# Shaping an antibody against ribonuclease I

Ribonuclease I is an RNA-cleaving enzyme from Enterobacteriaceae. The site considered here combines an exposed strand, whose backbone offers hydrogen bonds, with neighboring helices that present nonpolar side chains.

The target sequence: MPNTVACFGFDPDAYFGTMVRLNQEIKESEAGKFLADNYGKTVSRRDFDAAFAKSWGKENVKAVKLTCQGNPAYLTEIQISIKADAINAPLSANSFLPQPHPGNCGKTFVIDKVGY

The starting antibody Fv, with heavy (VH) and light (VL) variable domains: VH: EVQLVESGAEVKKPGASVKVSCKASGYGASDSSIHWVRQAPGQRLEWMGWIFLRSGRTKYSQKFQDRVTITRDTSASTAYMELSSLRSEDTAIYYCARVDQYYVLTAGTLRLIPVYYWGQGTLVTVSS VL: QSALTQPASVSGSPGQSITISCTGTSSDIGLYDSVSWFQQHPGKAPKLMLYDVSTRASGVSSRFSGSKSGNTASLTISGLQAEDEADYYCSSMTEDLIQVFGGGTKLTVL

Numbering runs sequentially along each chain rather than following an antibody scheme. Every structure here is modelled, and every binding outcome is a prediction drawn from those models, with nothing measured.

At the start, the third VH loop, CDR-H3, lies along target Ile80 and Ile82, while VL touches the target's N-terminal end. Each step applies one or more swaps to the baseline, the best design so far.

## VL and the target's N-terminal end

VL p.Asp28Asn changes a residue with no steady target contact, and VL p.Glu95Phe replaces one that only grazes target Ala6. Keep or toss, binding-wise? Keep; predicted binding improves, and both swaps enter the baseline.

VL Phe95 rests against target Met1, Pro2 and Asn3, with a backbone hydrogen bond to Asn3, while VL Asn28 stays out of contact. A nonpolar ring is probably easier to bury than a carboxylate, though this step cannot separate the two swaps.

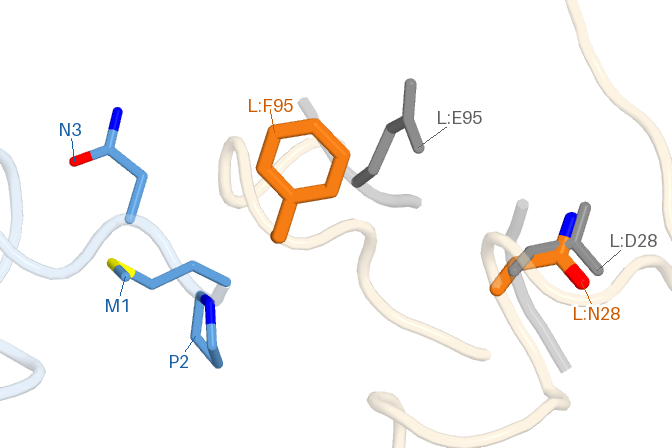
VL p.Glu95Phe and p.Asp28Asn with target Met1, Pro2 and Asn3 in blue, old side chains in gray and new ones in orange, the old binder laid onto the new pose. Each close-up shows one of several predicted models, with close polar atoms joined by dashes; the description keeps to bonds found in a majority of the models.

## Between strand and helix

VH Leu105 nestles against target Leu22, Asn23 and Ile82, and its backbone pairs with target Ile80. With VH p.Leu105Phe, does the binder become less sticky? Yes, it is predicted to be less sticky, so leucine stays.

The ring keeps the backbone pairing and reaches target Met19, Ile26 and Tyr116, but VH Thr106 and Ala107 lose their backbone hydrogen bonds to target Asn23. The extra bulk may nudge the loop out of place.

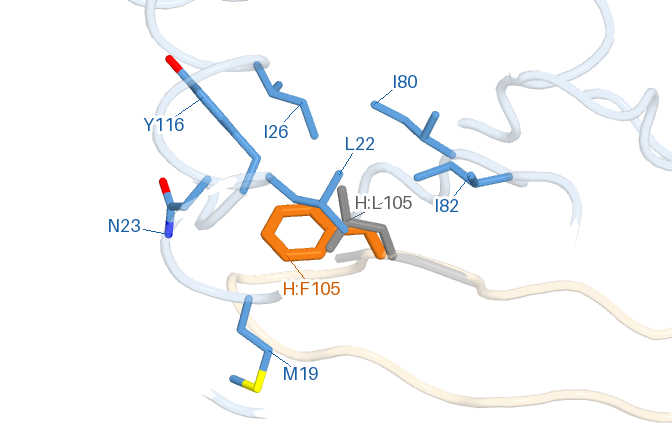
VH p.Leu105Phe among target Met19, Leu22, Asn23, Ile26 and Tyr116.

## The flanks of the site

VL Tyr32 now just brushes target Met1. In the model, does VL p.Tyr32Ile tighten or loosen the complex? Neither; predicted binding is about the same, and the baseline keeps tyrosine.

The pose shifts, leaving VL Ile32 skimming target Phe10 and bringing VL Phe95 against target Tyr15. Neither side chain at position 32 is much engaged, which may explain the indifference.

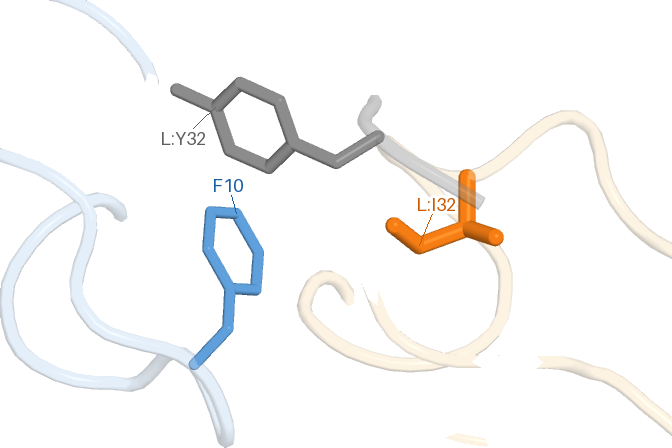
VL p.Tyr32Ile near target Phe10, with the old binder overlaid on the new pose.

VH Gln101 lightly touches target Cys7 and Ala84. Is VH p.Gln101Glu one to keep or toss? Keep; computed binding improves, and glutamate joins the baseline.

The binder settles into a new pose, with a backbone hydrogen bond between VH Glu101 and target Ala84. VH Asp31 gains a salt bridge to target Lys83, and VH Phe52 meets target Ala84. A backbone bond needs no particular side-chain charge, so the benefit probably comes indirectly, through the repositioning.

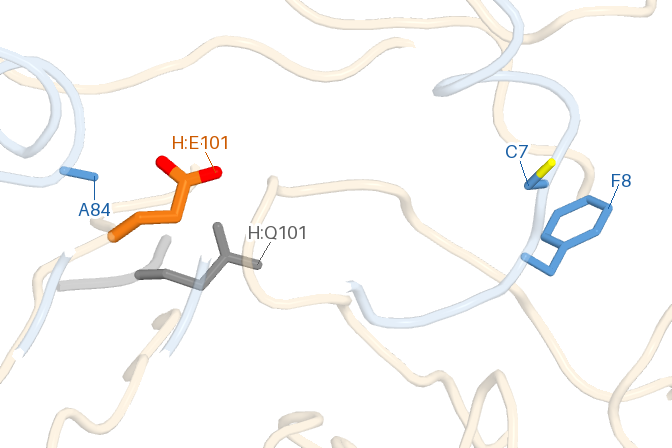
VH p.Gln101Glu with target Cys7, Phe8 and Ala84.

## Around target Asp85 and Tyr15

VH Phe52 lies against target Ala84 and Asp85, VH Ser55 hydrogen-bonds to that aspartate, and VH Thr109 grazes target Tyr15 and Met19. Do VH p.Phe52Gly, p.Ser55Gly and p.Thr109Ile together make the binder less sticky? Yes, far less in the prediction, and all are dropped.

Neither glycine holds the target, the pose moves, and the salt bridges from VH Asp31 to target Lys83 and VH Arg57 to target Asp85 disappear. VH Ile109 remains peripheral. Stripping side chains from CDR-H2 is the likely cause, although it is not isolated here.

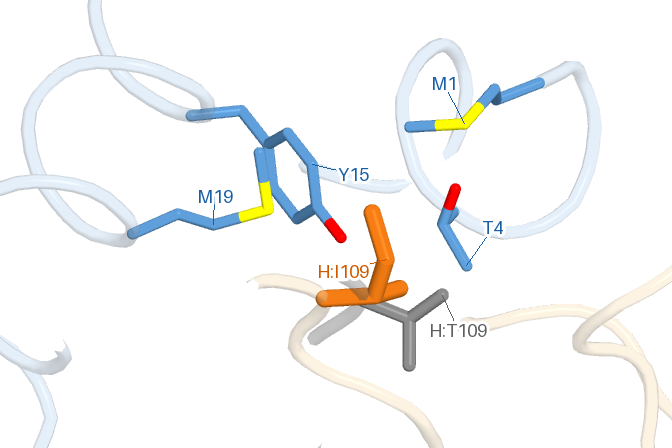
VH p.Thr109Ile with target Met1, Thr4, Tyr15 and Met19.

In the baseline's current pose, VL Tyr32 sits against target Phe10, Tyr15 and Phe16, and VL Phe95 against target Tyr15 and Thr18. VH Thr109 still skims target Tyr15 and Met19. Do VH p.Thr109Ser, VL p.Tyr32Phe and VL p.Phe95Gln tighten or loosen the modelled complex? They loosen it greatly, and the baseline stands.

In the shifted pose, VL Phe32 has no steady contact, VL Gln95 makes only glancing ones, and the salt bridge to target Lys83 is gone. Losing cover over the target's aromatic patch plausibly hurts, but no single swap can be blamed.

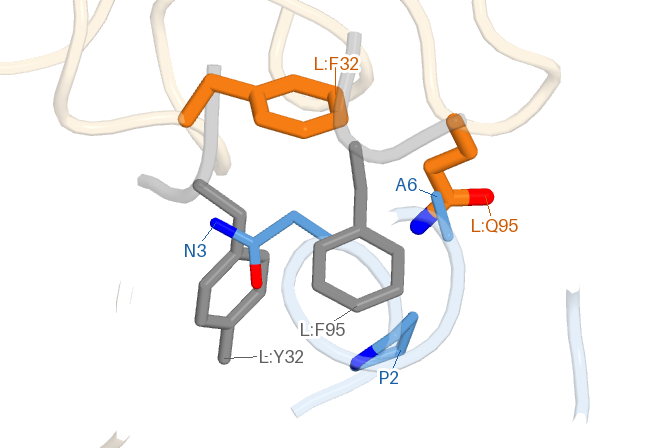
VL p.Phe95Gln and p.Tyr32Phe with target Pro2, Asn3 and Ala6, the old binder overlaid on the new pose.

VH Tyr103 pairs its backbone with target Ile82 and leans on target Ala84 and Ile87. VH p.Tyr103Phe removes just its hydroxyl: keep or toss? Toss; predicted binding worsens.

Phenylalanine preserves those contacts, yet VH Ser55 loses its hydrogen bond to target Asp85 and VH Phe52 lifts off target Ala84. The local contacts do not explain why the hydroxyl matters.

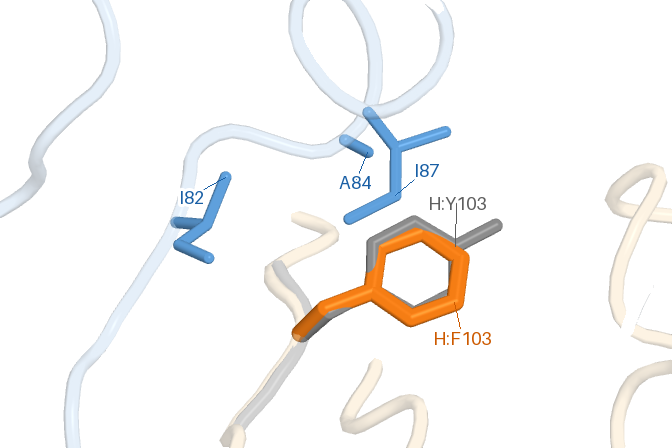
VH p.Tyr103Phe beside target Ile82, Ala84 and Ile87.

## CDR-L3 and the helical face

VL p.Asn28His alters a residue with no steady contact, while VL p.Phe95Asn replaces the ring on target Tyr15 and Thr18. Is this variant less sticky? Yes, the model expects weaker binding, and neither swap is kept.

VL His28 stays clear of the target, and VL Asn95 merely brushes target Phe10. The pose shifts and loses the salt bridge to target Lys83. A small polar amide is probably a poor substitute for the ring's broad nonpolar face.

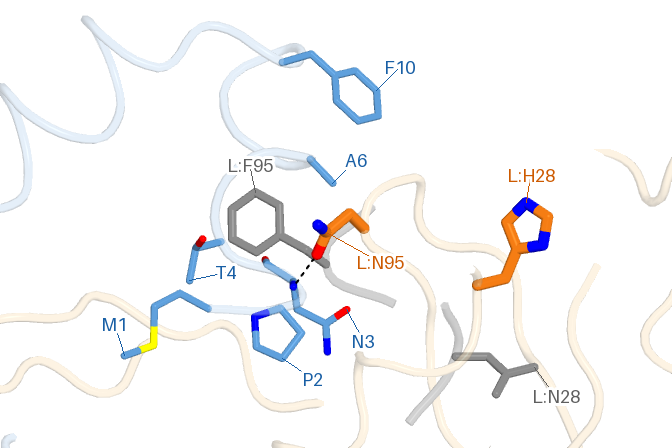
VL p.Phe95Asn and p.Asn28His with target residues including Asn3, Ala6 and Phe10, the old binder overlaid on the new pose.

VH p.Leu105Gln changes the leucine tucked against target Leu22, Asn23 and Ile82, and VL p.Phe95Ile changes the ring on target Tyr15 and Thr18. Does the pair tighten or loosen the computed complex? It loosens it sharply and is discarded.

The model finds no reliable placement for the binder, so there are no new contacts to read. Putting a polar amide in a largely nonpolar pocket could be costly, as could losing the ring.

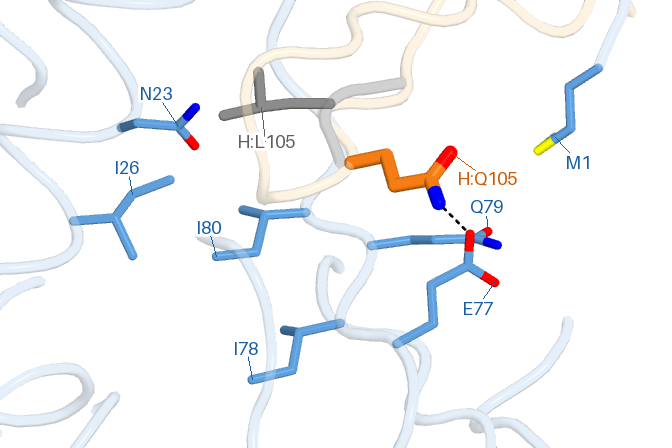
VH p.Leu105Gln with target residues including Asn23, Ile26 and Ile80.

VL Ser27 hydrogen-bonds to the backbone of target Phe8, while VL Phe95 still covers target Tyr15 and Thr18. VL p.Ser27Leu with p.Phe95Tyr: keep or toss? Toss; predicted binding is far worse.

The pose changes, VL Leu27 makes no lasting contact, and VL Tyr95 only grazes target Gly9. Leucine lacks serine's hydrogen-bonding hydroxyl, and tyrosine adds a hydroxyl where it may not fit. Either could be responsible.

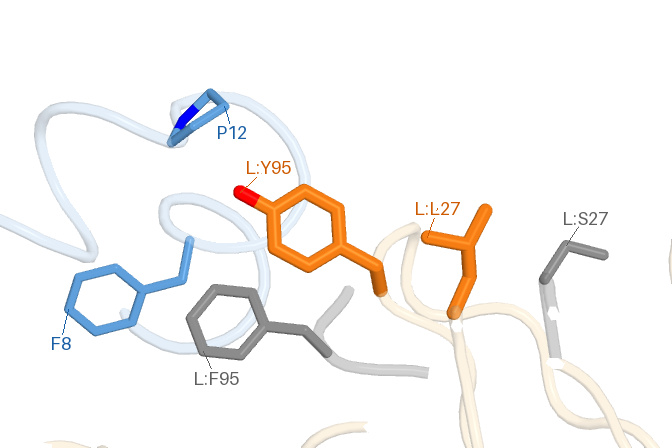
VL p.Phe95Tyr and p.Ser27Leu with target Phe8 and Pro12, the old binder overlaid on the new pose.

## CDR-H2 and its neighbors

VH Arg57 forms a salt bridge with target Asp85. With VH p.Arg57Lys, does the binder become less sticky? Yes, according to the prediction, so arginine remains.

Lysine carries the same charge but makes no steady contact. Arginine's longer reach and flat hydrogen-bonding head probably matter as well as its charge.

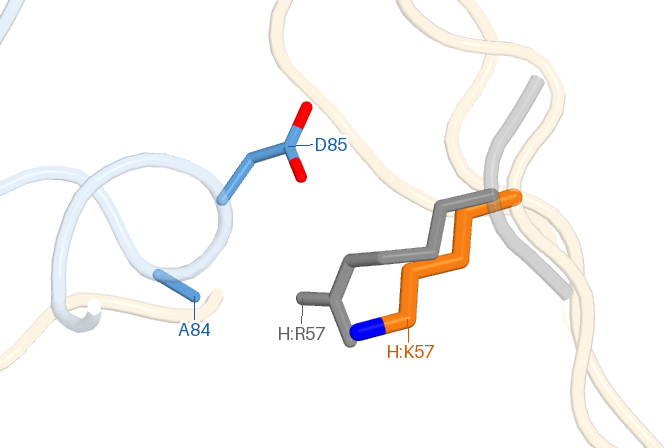
VH p.Arg57Lys near target Ala84 and Asp85.

VH Phe52 rests on target Ala84 and Asp85, and VH Tyr103 on target Ala84 and Ile87. In the model, do VH p.Phe52Arg and p.Tyr103Gly tighten or loosen the complex? They loosen it greatly, and neither carries forward.

VH Gly103 retains the backbone bond to target Ile82 but has no side chain to pack. VH Arg52 finds no steady partner in the shifted pose, and polar links to target Lys83 and Asp85 are lost. Backbone pairing alone seems insufficient once both rings are gone.

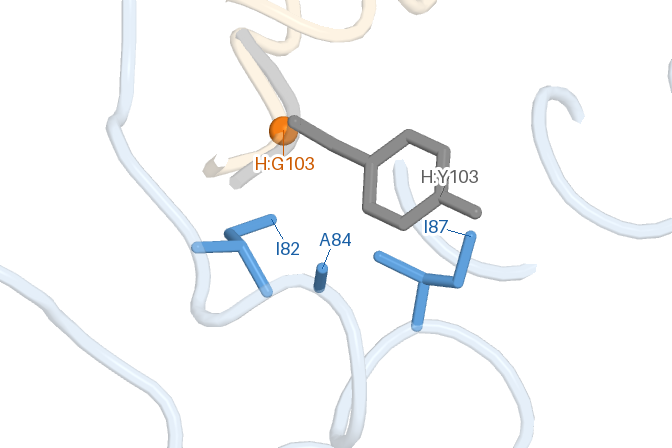
VH p.Tyr103Gly beside target Ile82, Ala84 and Ile87.

VH Arg54 has no steady target contact. VH Ala107 touches target Gly115 and Tyr116 and bonds through its backbone to target Asn23, while VL Tyr32 meets target Phe10, Tyr15 and Phe16. Keep or toss VH p.Arg54Glu, VH p.Ala107Leu and VL p.Tyr32Trp? Keep; predicted binding improves, and all three join the baseline.

VH Glu54 remains out of contact, VH Leu107 retains target Asn23 and Gly115, and VL Trp32 lies on target Tyr15. VH Tyr102 also gains packing against target Gln99. Larger nonpolar surfaces or the altered charge might help, but the contacts single out no cause.

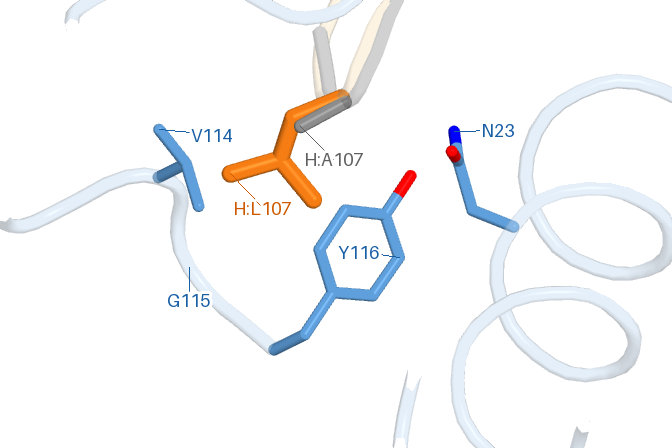
VH p.Ala107Leu with target Asn23, Val114, Gly115 and Tyr116.

VH Phe52 still sits on target Ala84 and Asp85, while VL Ser27 now only skims target Phe8. Do VH p.Phe52Leu and VL p.Ser27Ile leave the binder less sticky? Yes, far less in the model, so both are set aside.

VL Ile27 gains contact with target Phe10, but VH Leu52 disengages. The salt bridges to target Lys83 and Asp85 vanish, along with the hydrogen bond from VH Ser55. The ring may support this polar network, though the VL swap could also disturb it.

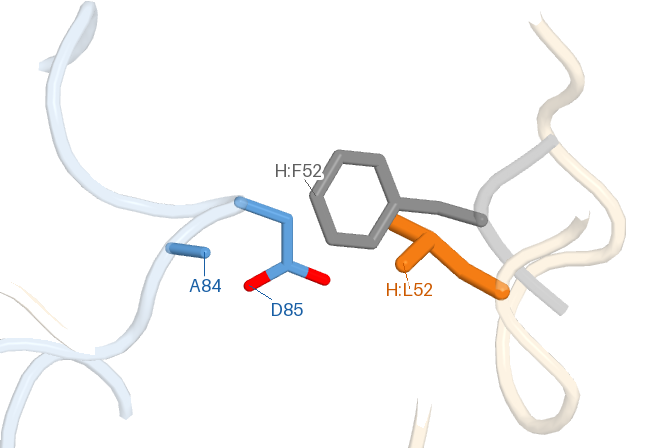
VH p.Phe52Leu near target Ala84 and Asp85.

## CDR-H3 along the strand

VH Ser55 bonds to target Asp85, VH Tyr103 covers target Ala84 and Ile87, and VH Leu105 fits against target Leu22, Asn23 and Ile82. Do VH p.Ser55Phe, p.Tyr103Val and p.Leu105Trp tighten or loosen the modelled complex? They loosen it severely, leaving the baseline unchanged.

No trustworthy pose emerges. A lost hydrogen bond, a missing ring and an overfilled pocket are all plausible contributors.

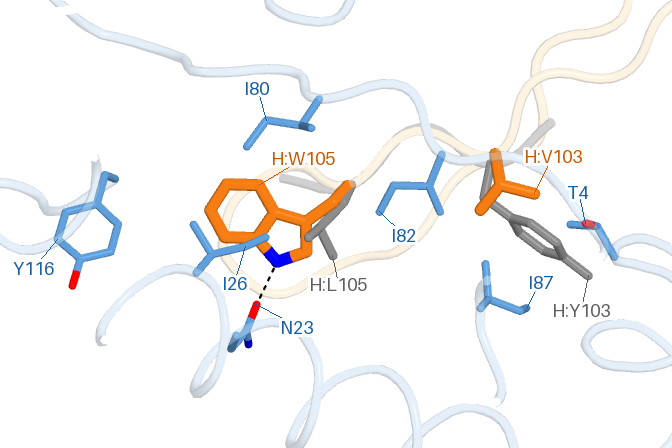
VH p.Leu105Trp and p.Tyr103Val with target residues including Asn23, Ile80, Ile82 and Ile87.

VH Tyr102 lies against target Ser81, Leu97 and Gln99, hydrogen-bonding to the glutamine, and VH Phe52 contacts target Ala84 and Asp85. VH p.Phe52Val with p.Tyr102Leu: keep or toss? Toss; computed binding is far worse.

The pose is too uncertain to interpret. Both swaps trade rings for smaller aliphatic groups, which may leave too little surface against the target.

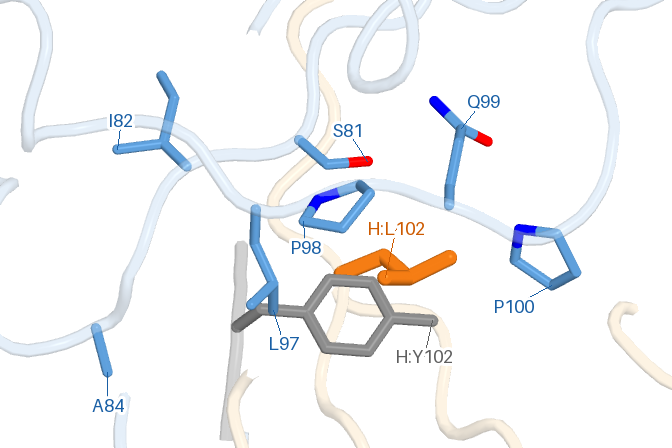
VH p.Tyr102Leu with target residues including Ser81, Leu97 and Gln99.

## The whole interface

The best design overall carries VH p.Arg54Glu, p.Gln101Glu and p.Ala107Leu, plus VL p.Asp28Asn, p.Tyr32Trp and p.Glu95Phe. Its interface is confidently modelled, and its predicted binding is far better than that of the starting design.

Its sequence: VH: EVQLVESGAEVKKPGASVKVSCKASGYGASDSSIHWVRQAPGQRLEWMGWIFLESGRTKYSQKFQDRVTITRDTSASTAYMELSSLRSEDTAIYYCARVDEYYVLTLGTLRLIPVYYWGQGTLVTVSS VL: QSALTQPASVSGSPGQSITISCTGTSSNIGLWDSVSWFQQHPGKAPKLMLYDVSTRASGVSSRFSGSKSGNTASLTISGLQAEDEADYYCSSMTFDLIQVFGGGTKLTVL

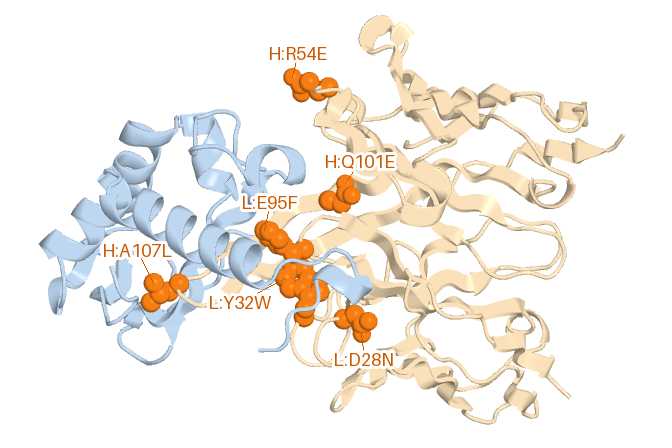
The whole final complex, with the target pale blue, the binder pale orange and side chains that differ from the start as orange spheres.

The predictions favor a CDR-H3 whose backbone pairs with target Ile80, Ile82 and Ala84. Single swaps support glutamate over glutamine at VH 101, tyrosine over phenylalanine at VH 103, and leucine over phenylalanine at VH 105. VH Tyr102 and Leu110 add packing on either side.

Around target Lys83 and Asp85, the models favor VH Asp31 and Arg57 for salt bridges, Ser55 for a hydrogen bond and Phe52 for packing. Near target Tyr15, they favor the rings of VL Phe95 and Trp32. Among these, only VH Arg57 is tested alone in the favored form, so the other preferences are less certain.

The predictions argue against extra bulk at VH 105 and, more tentatively, against polar groups there or at VL 95 and against removing rings from VH 52, 102 or 103. Even conservative swaps call for care: the favored designs keep the strand pairing, the salt bridges and the aromatic packing together in one pose.